The target is endonuclease YncB, a thermonuclease family protein from Ruminobacter.

Target sequence: MTITGISHGRHRGFFRISGKILLSLLITSLFLTAPAEAAKHRKKAVTSYSYSCTIIRVSDGDTVKCLGSDRKAHKIRLKNIDAPEKSQQYGQESGGYLRGLVLRKKVSVTTFGTDRYGRELSVIHVNGINVNQKMVESGNAWAFRRYLSGNEARIYTGLEASARKNRRGLWKYPNPTEPSVYRHSKKAKRRK

Starting minibinder sequence: QSAFEDLFANVKLSRKTYARIERLVDELLDIDDDGDDSERRRRRRRRIFNQIEDLLRRAKAAQ

The predicted pose of the binder on its target:
């Protein structure tokens, strides 16, 4: 029994013990990151639920406010899509299109969680029409590929491809700027 | 369909009255941001909603 149990640097089984210890430490490291993973899962553990409300305001092509009969107001961000910003090319038209679809109408809402700005991330329907999909199909929003996966990715990217091919809405312009890129360039200009 | 939804769907609203309703909805959103269902917040929410309904009923009566 060498005290070197020591330790840590000089034990003769250093290569073998270190190898096994390193493997154990790697397993322990992965275990020690479990709290971060749990916290991450906790943030992702969102139950979807559905309700009806009346659209009171359309702020832009992917953001609305509504009032439910339960006396609660909701700020909704349309899931899976990214519309041109208000100050961006086609931004006013995109907002106007959504306004024509939903303003003052009762919609059904399925919400999947709330973002850090207090907006409910939702899919909405008016008269059986999926509004989120309609915005992309009509060329009034982009498929938000960064957050799409599985079947939703196929649906939304197909709708966008069709809108692009038929030059609908924002796709009538050559080389439109993606809203996320527009937001980033706007921040860079403010810093200069 | 609630009485609010029927009123809202069928009433003509002036731009001024609509802007008032929008401001009242913003007040409701401020309460909902806290997520607190205390009795004080419930009373405030009810008062604001009643103001919206009253604006709609008055506009309906003027038609």
């Amino acid at each position: 029994m060498t005290i070197t149990g020591i330790s840590h640097g000089r034990h003769r089984g250093f290569f073998r013990i270190s190898g096994k210890i390193l493997l154990s430490l790697l397993i322990t490291s992965l275990f020690l990151t479990a709290p971060a993973e749990a916290a991450k899962h906790r943030k992702k553990a969102v139950t979807s639920y559905s309700y009806s409300c009346t659209i009171i305001r359309v702020s832009d092509g992917d953001t609305v406010k509504c009032l439910g009969s339960d006396r609660k107001a909701h700020k909704i961000r349309l899931k899976n899509i990214d519309a041109p910003e208000k100050s961006q090319q086609y931004g006013q038209e995109s907002g106007g299109y959504l306004r024509g679809l939903v303003l003052r109408k009762k919609v059904s809402v399925t919400t999947f969680g709330t973002d850090r700005y207090g907006r409910e991330l939702s899919v909405i329907h008016v008269n059986g029409i999926n509004v989120n999909q309609k915005m992309v199909e009509s060329g009034n929003a982009w498929a938000f590929r960064r957050y799409l996966s599985g079947n939703e990715a196929r649906i939304y990217t197909g709708l966008e491809a069709s809108a692009r091919k038929n030059r609908r809405g924002l796709w009538k312009y050559p080389n439109p700027t993606e809203p996320s890129v527009y937001r980033h360039s706007k921040k860079a200009k403010r810093r200069k | 369909q609630s009485a609010f939804e029927d009123l809202f769907a069928n009433v003509k609203l002036s731009r001024k009255t609509y802007a008032r309703i929008e401001r009242l909805v913003d007040e409701l959103l401020d309460i909902d941001d806290d997520g607190d269902d205390s009795e004080r917040r419930r009373r405030r929410r009810r008062r604001i909603f009643n103001q919206i309904e009253d604006l709609l009923r008055r506009a309906k009566a003027a038609q």

All structures and binding effects described here are predictions from computer models, not measurements.

## Variant 1: L13R/L29K

Binder L13, in a loop, rests against target R104, while L29 in helix 2 lies against target K65, A73, H74 and K75. Replacing both brings a large predicted loss. The variant cannot be placed reliably on the target. Both new positive charges would face basic residues, so repulsion is plausible, though neither replacement is tested alone.

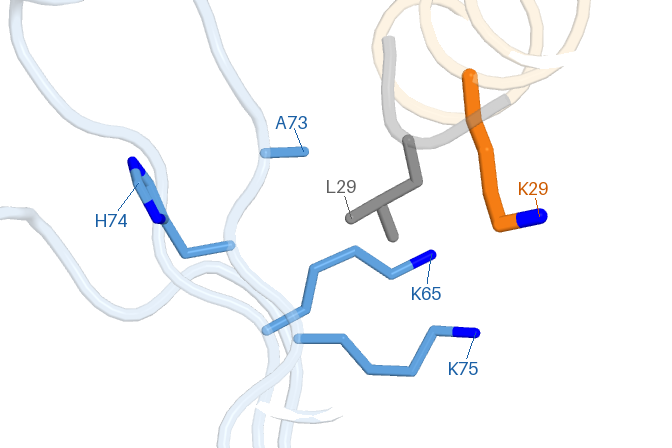
L29K beside target K65, A73, H74 and K75, with the old side chain gray, the new one orange and target residues blue. Each close-up shows one of several predicted models, with close polar atoms joined by dashes; the text follows the consensus of the predictions, so the two can differ.

## Variant 2: F49E

F49, in binder helix 3, covers target L67 and R71. Glutamate here is predicted to impair binding. It forms a salt bridge with R71 but leaves L67, and binder F8 loses its hold on target R104. The new charge pair apparently cannot make up for the ring's nonpolar contact.

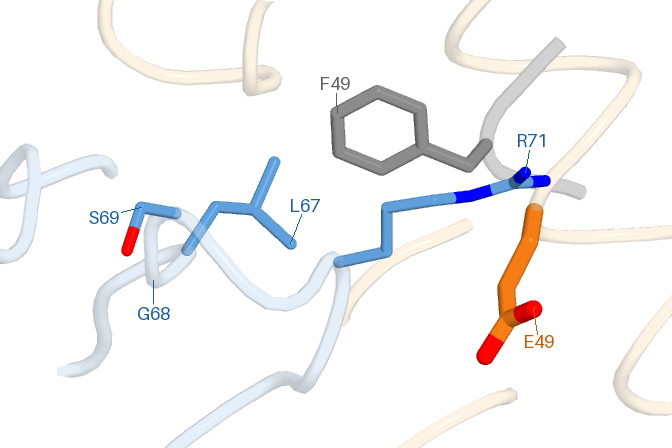
F49E with target L67, S69 and R71.

## Variant 3: L29V/R46Y

Binder L29 spans target K65 and A73 through K75, and R46 in helix 3 leans on target R71. The pair of replacements is expected to reduce affinity sharply. Y46 still meets R71, while V29 no longer reaches H74. Valine may be too short, but the tyrosine could also be responsible.

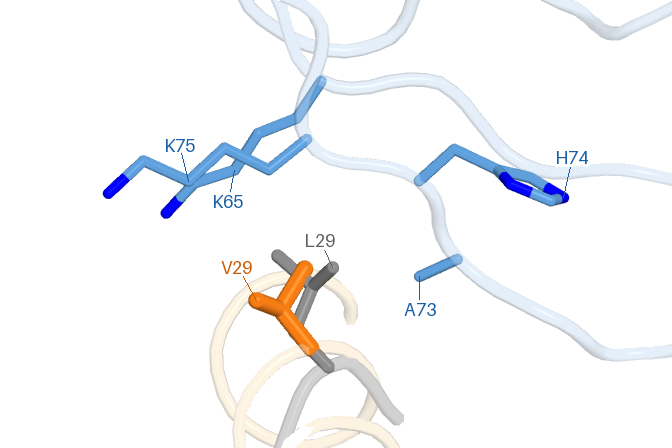
L29V with target K65, A73, H74 and K75.

## Variant 4: V25T

V25, in binder helix 2, touches target I56. Threonine leaves predicted binding about the same. It contacts target L67 instead, while binder I21 picks up I56. Threonine's similar size and branching probably let it fit despite its hydroxyl group.

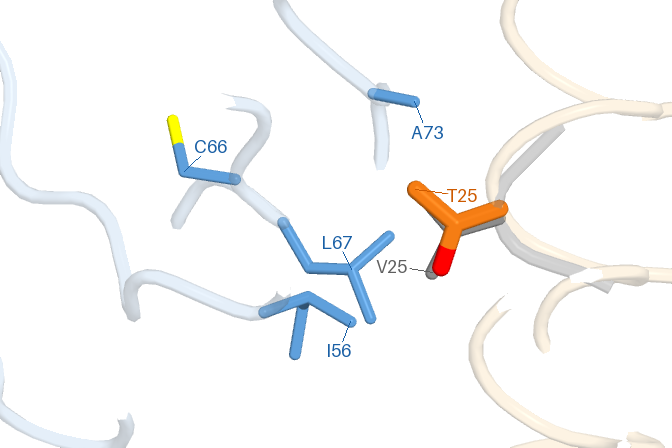
V25T near target I56, L67 and A73.

## Variant 5: R46E

Binder R46 lies against target R71, another positive side chain. Reversing its charge yields no appreciable predicted gain or loss. E46 forms a salt bridge with R71, as does binder E53. Exposed salt bridges often add little, because water already solvates the separate charges well, and that may apply here.

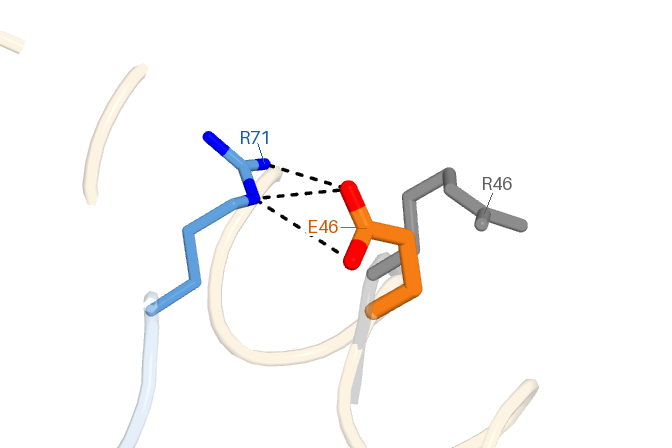
R46E and target R71.

## Variant 6: V25P

Binder V25 meets target I56 from the middle of helix 2. With proline there, the predicted loss is large, and no trustworthy bound arrangement emerges. Proline lacks the backbone NH needed for helical hydrogen bonding, so it probably distorts the helix in a way threonine does not.

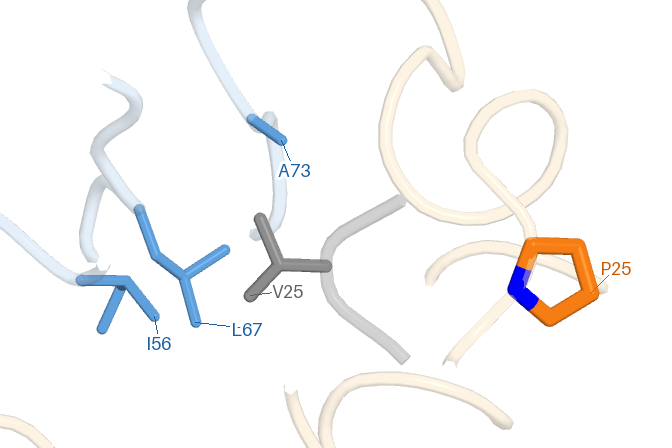
V25P laid onto the parent's pose, near target I56, L67 and A73.

## Variant 7: D26M/F49K

D26, in binder helix 2, forms a salt bridge with target K65, and F49 contacts target L67 and R71. These replacements are predicted to impair binding severely. The binder's position becomes uncertain. Removing the acid and putting lysine near R71 could each hurt, and their effects cannot be separated.

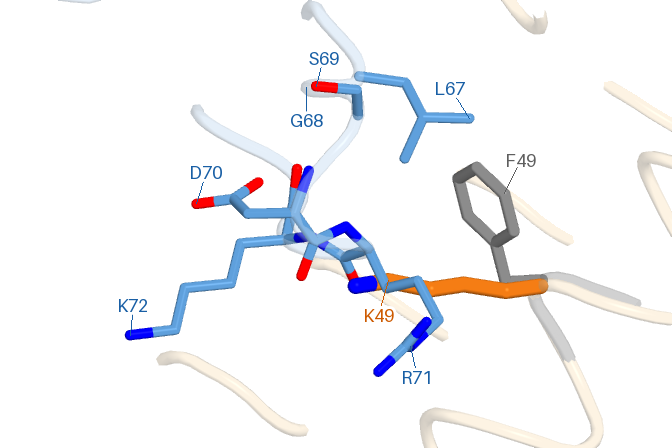
F49K laid onto the parent's pose, near target L67, S69 and R71.

## Variant 8: D26W/F49Y

Here aromatic replacements take over from binder D26, the partner of target K65, and F49, which sits against target L67 and R71. A large predicted loss follows. Y49 keeps the ring's contacts, whereas W26 finds no lasting partner. That casts suspicion on the missing salt bridge without clearing the tyrosine.

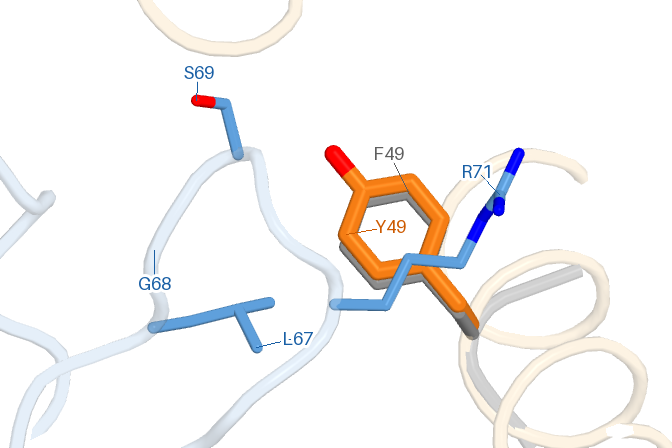
F49Y with target L67, S69 and R71.

## Variant 9: D26L

This variant changes only binder D26, which pairs with target K65. Leucine is expected to reduce affinity greatly. It still touches K65 but cannot complement its charge, and binder F8 and V11 lose their backbone hydrogen bonds with target R104. Every variant lacking D26 has fared poorly, suggesting that its salt bridge helps position the whole binder.

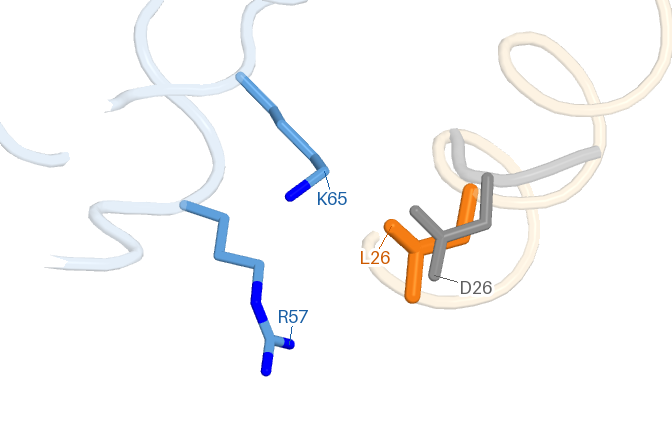
D26L with target R57 and K65.

## Variant 10: A9E/L28I

A9, in binder helix 1, has no persistent target contact, and L28 in helix 2 touches target A73. Together the replacements are predicted to improve binding, and this variant becomes the parent sequence. I28 retains A73, and E9 just grazes target R104 and K105. Binder F4 and F49 gain target S69 and V25 gains L67, while I52 drifts from L67. Charge complementarity or a better fit could explain the result, but neither replacement can be credited alone.

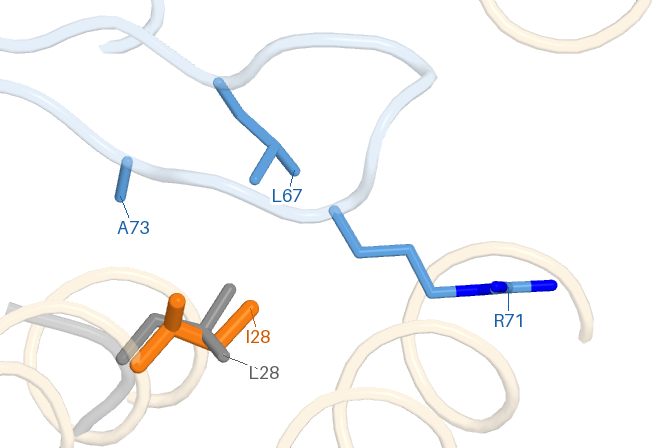
L28I with target L67, R71 and A73.

## Variant 11: Y18N/E22D

In binder helix 2, Y18 hydrogen-bonds to the backbone of target I56 and lies along R104, while E22 pairs with target R57. Shortening both gives a predicted loss. D22 forms salt bridges with R57 and K65, but N18 only brushes R104, and binder F8 loses its backbone hydrogen bond to that arginine. Looser contact around R104 may outweigh the added pairing, though either replacement could be the cause.

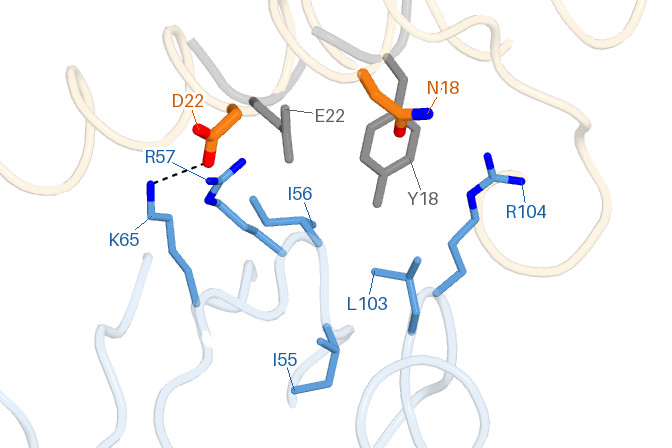
Y18N/E22D with target I56, R57, K65 and R104.

## Variant 12: F8M

F8, in binder helix 1, nestles among target T54, I56 and R104, with a backbone hydrogen bond to R104. Methionine is expected to enhance affinity, so it joins A9E/L28I in the parent sequence. M8 preserves these interactions, and binder F4 now reaches T54. A flexible nonpolar chain may fit this surface better than a rigid ring.

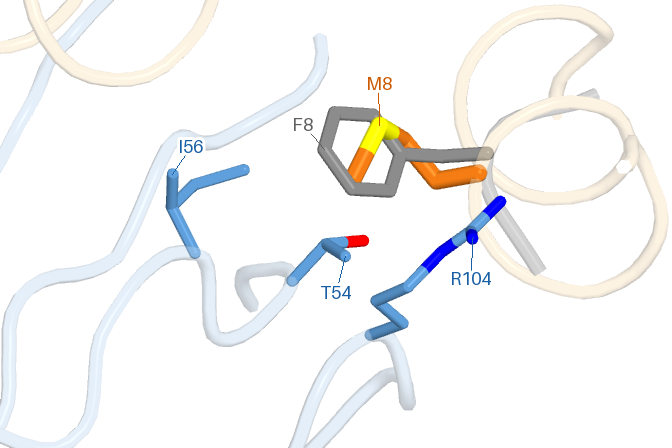
F8M with target T54, I56 and R104.

## Variant 13: V11T

Binder V11, in the loop after helix 1, makes a backbone hydrogen bond with target R104. Predicted affinity is essentially unchanged with threonine. The bond persists, probably because a similarly shaped side chain leaves the loop's backbone in place.

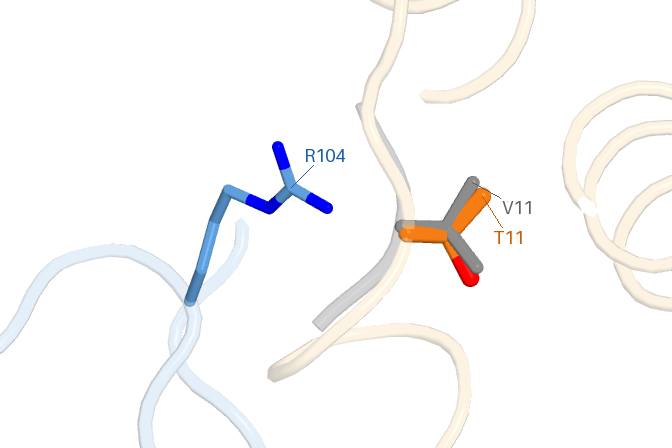
V11T and target R104.

## Variant 14: F49I/I52N

In binder helix 3, F49 now contacts target L67, S69 and R71, while I52 only skims L67. Replacing both is predicted to impair binding greatly. The model finds no dependable placement. Losing the ring could uncover L67, and asparagine could weaken the binder's own fold, so the cause remains open.

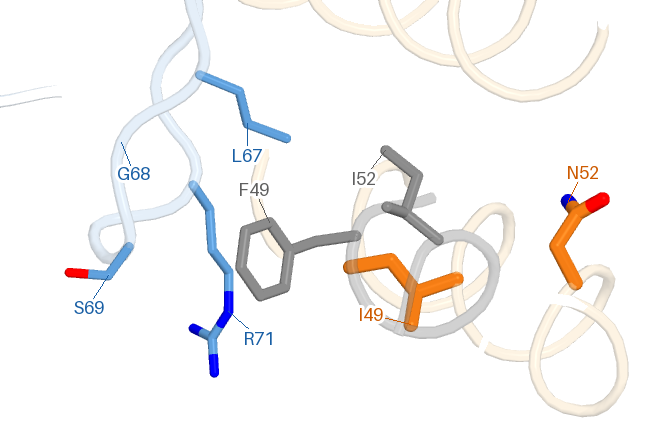
F49I/I52N laid onto the parent's pose, near target L67, S69 and R71.

## Variant 15: V11T/Y18M

Binder V11 and Y18 both meet target R104, and Y18 also hydrogen-bonds to the backbone of target I56. The combination is expected to leave affinity much as it is. T11 keeps its backbone bond, M18 stays against R104, and binder I21 contacts I56. The tyrosine's hydrogen bond is gone and seems dispensable.

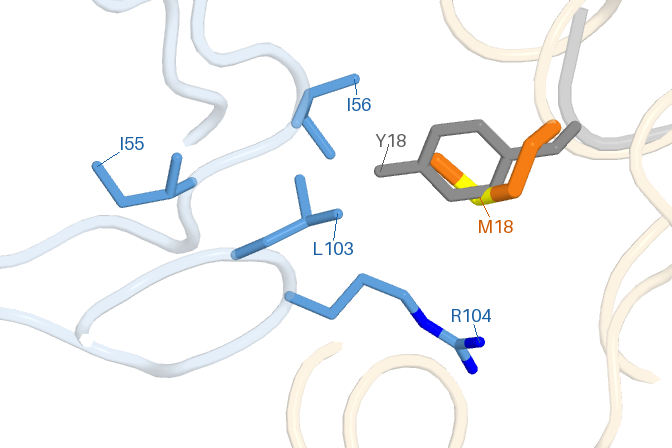
Y18M with target I56, L103 and R104.

## Variant 16: D33E

D33, in the binder loop after helix 2, has no regular contact with the target. Lengthening it to glutamate has little predicted effect on binding. E33 finds no stable partner either, as might be expected when the same charge stays outside the interface.

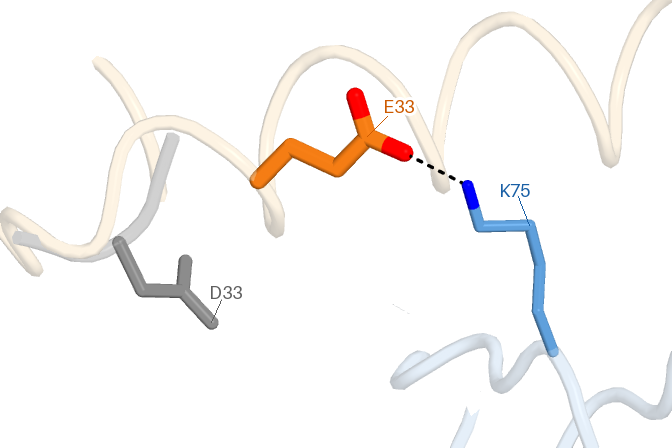
D33E near target K75, with the old binder laid onto the new pose.

## Variant 17: Y18I

Binder Y18, which contacts target R104 and the I56 backbone, is now replaced alone. Predicted binding holds roughly steady, and the parent sequence is retained. I18 makes no sustained target contact, so the tyrosine's interactions appear to add little in this parent. The loss with Y18N/E22D may therefore reflect asparagine specifically, the shorter acid or the earlier F8 background.

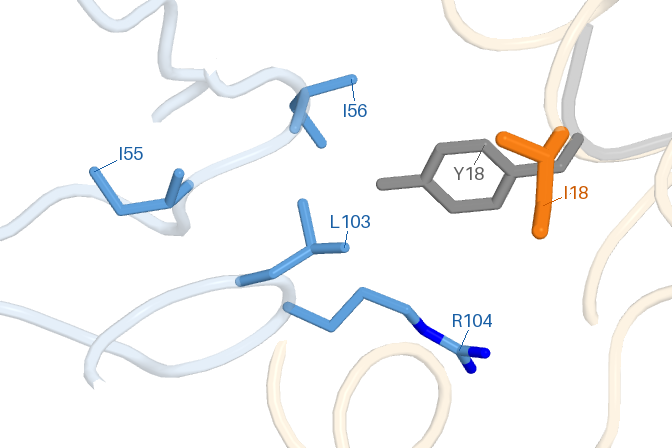
Y18I near target I56, L103 and R104.

## What the predictions favor

The best design carries F8M/A9E/L28I. It is expected to bind better than the starting minibinder, and its interface is modelled with confidence.

Final sequence: QSAFEDLMENVKLSRKTYARIERLVDEILDIDDDGDDSERRRRRRRRIFNQIEDLLRRAKAAQ

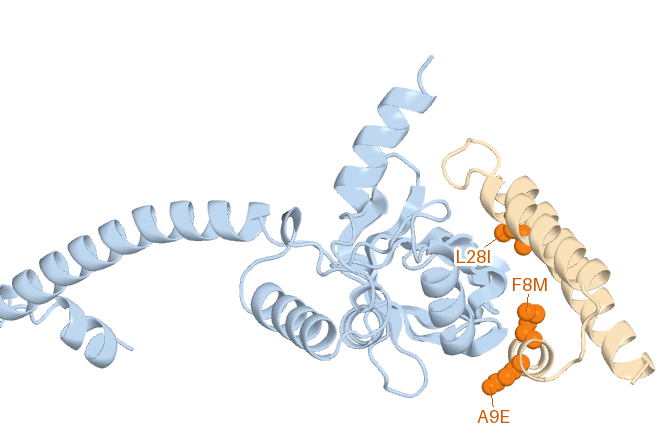
The final complex, with the target pale blue, the binder pale orange and the side chains that differ from the start as orange spheres.

The predictions favor nonpolar side chains over the target's strand surface around T54, I56, L67 and A73. Binder F4, M8, V25, I28, L29 and F49 cover this area and its margins. Methionine is preferred to phenylalanine at position 8, and phenylalanine to glutamate at 49. Leucine is the safer choice at 13 and 29, although their replacements appear only in pairs. E9 and I28 are supported as a combination.

Around that surface, acidic binder residues meet target bases: E5 with K106, E22 with R57 and D26 with K65. The case for keeping D26 is strongest, whereas adding an acid at 46 brings no predicted gain. Backbone hydrogen bonds from binder positions 8 and 11 to target R104 also seem worth preserving, since one or both disappear in several variants with predicted losses.

There is latitude for threonine at binder position 11 or 25, methionine or isoleucine at 18, and glutamate at 33. The predictions argue against proline within helix 2, nonpolar residues at 26 and, more tentatively, new positive charges facing the target's lysines and arginines.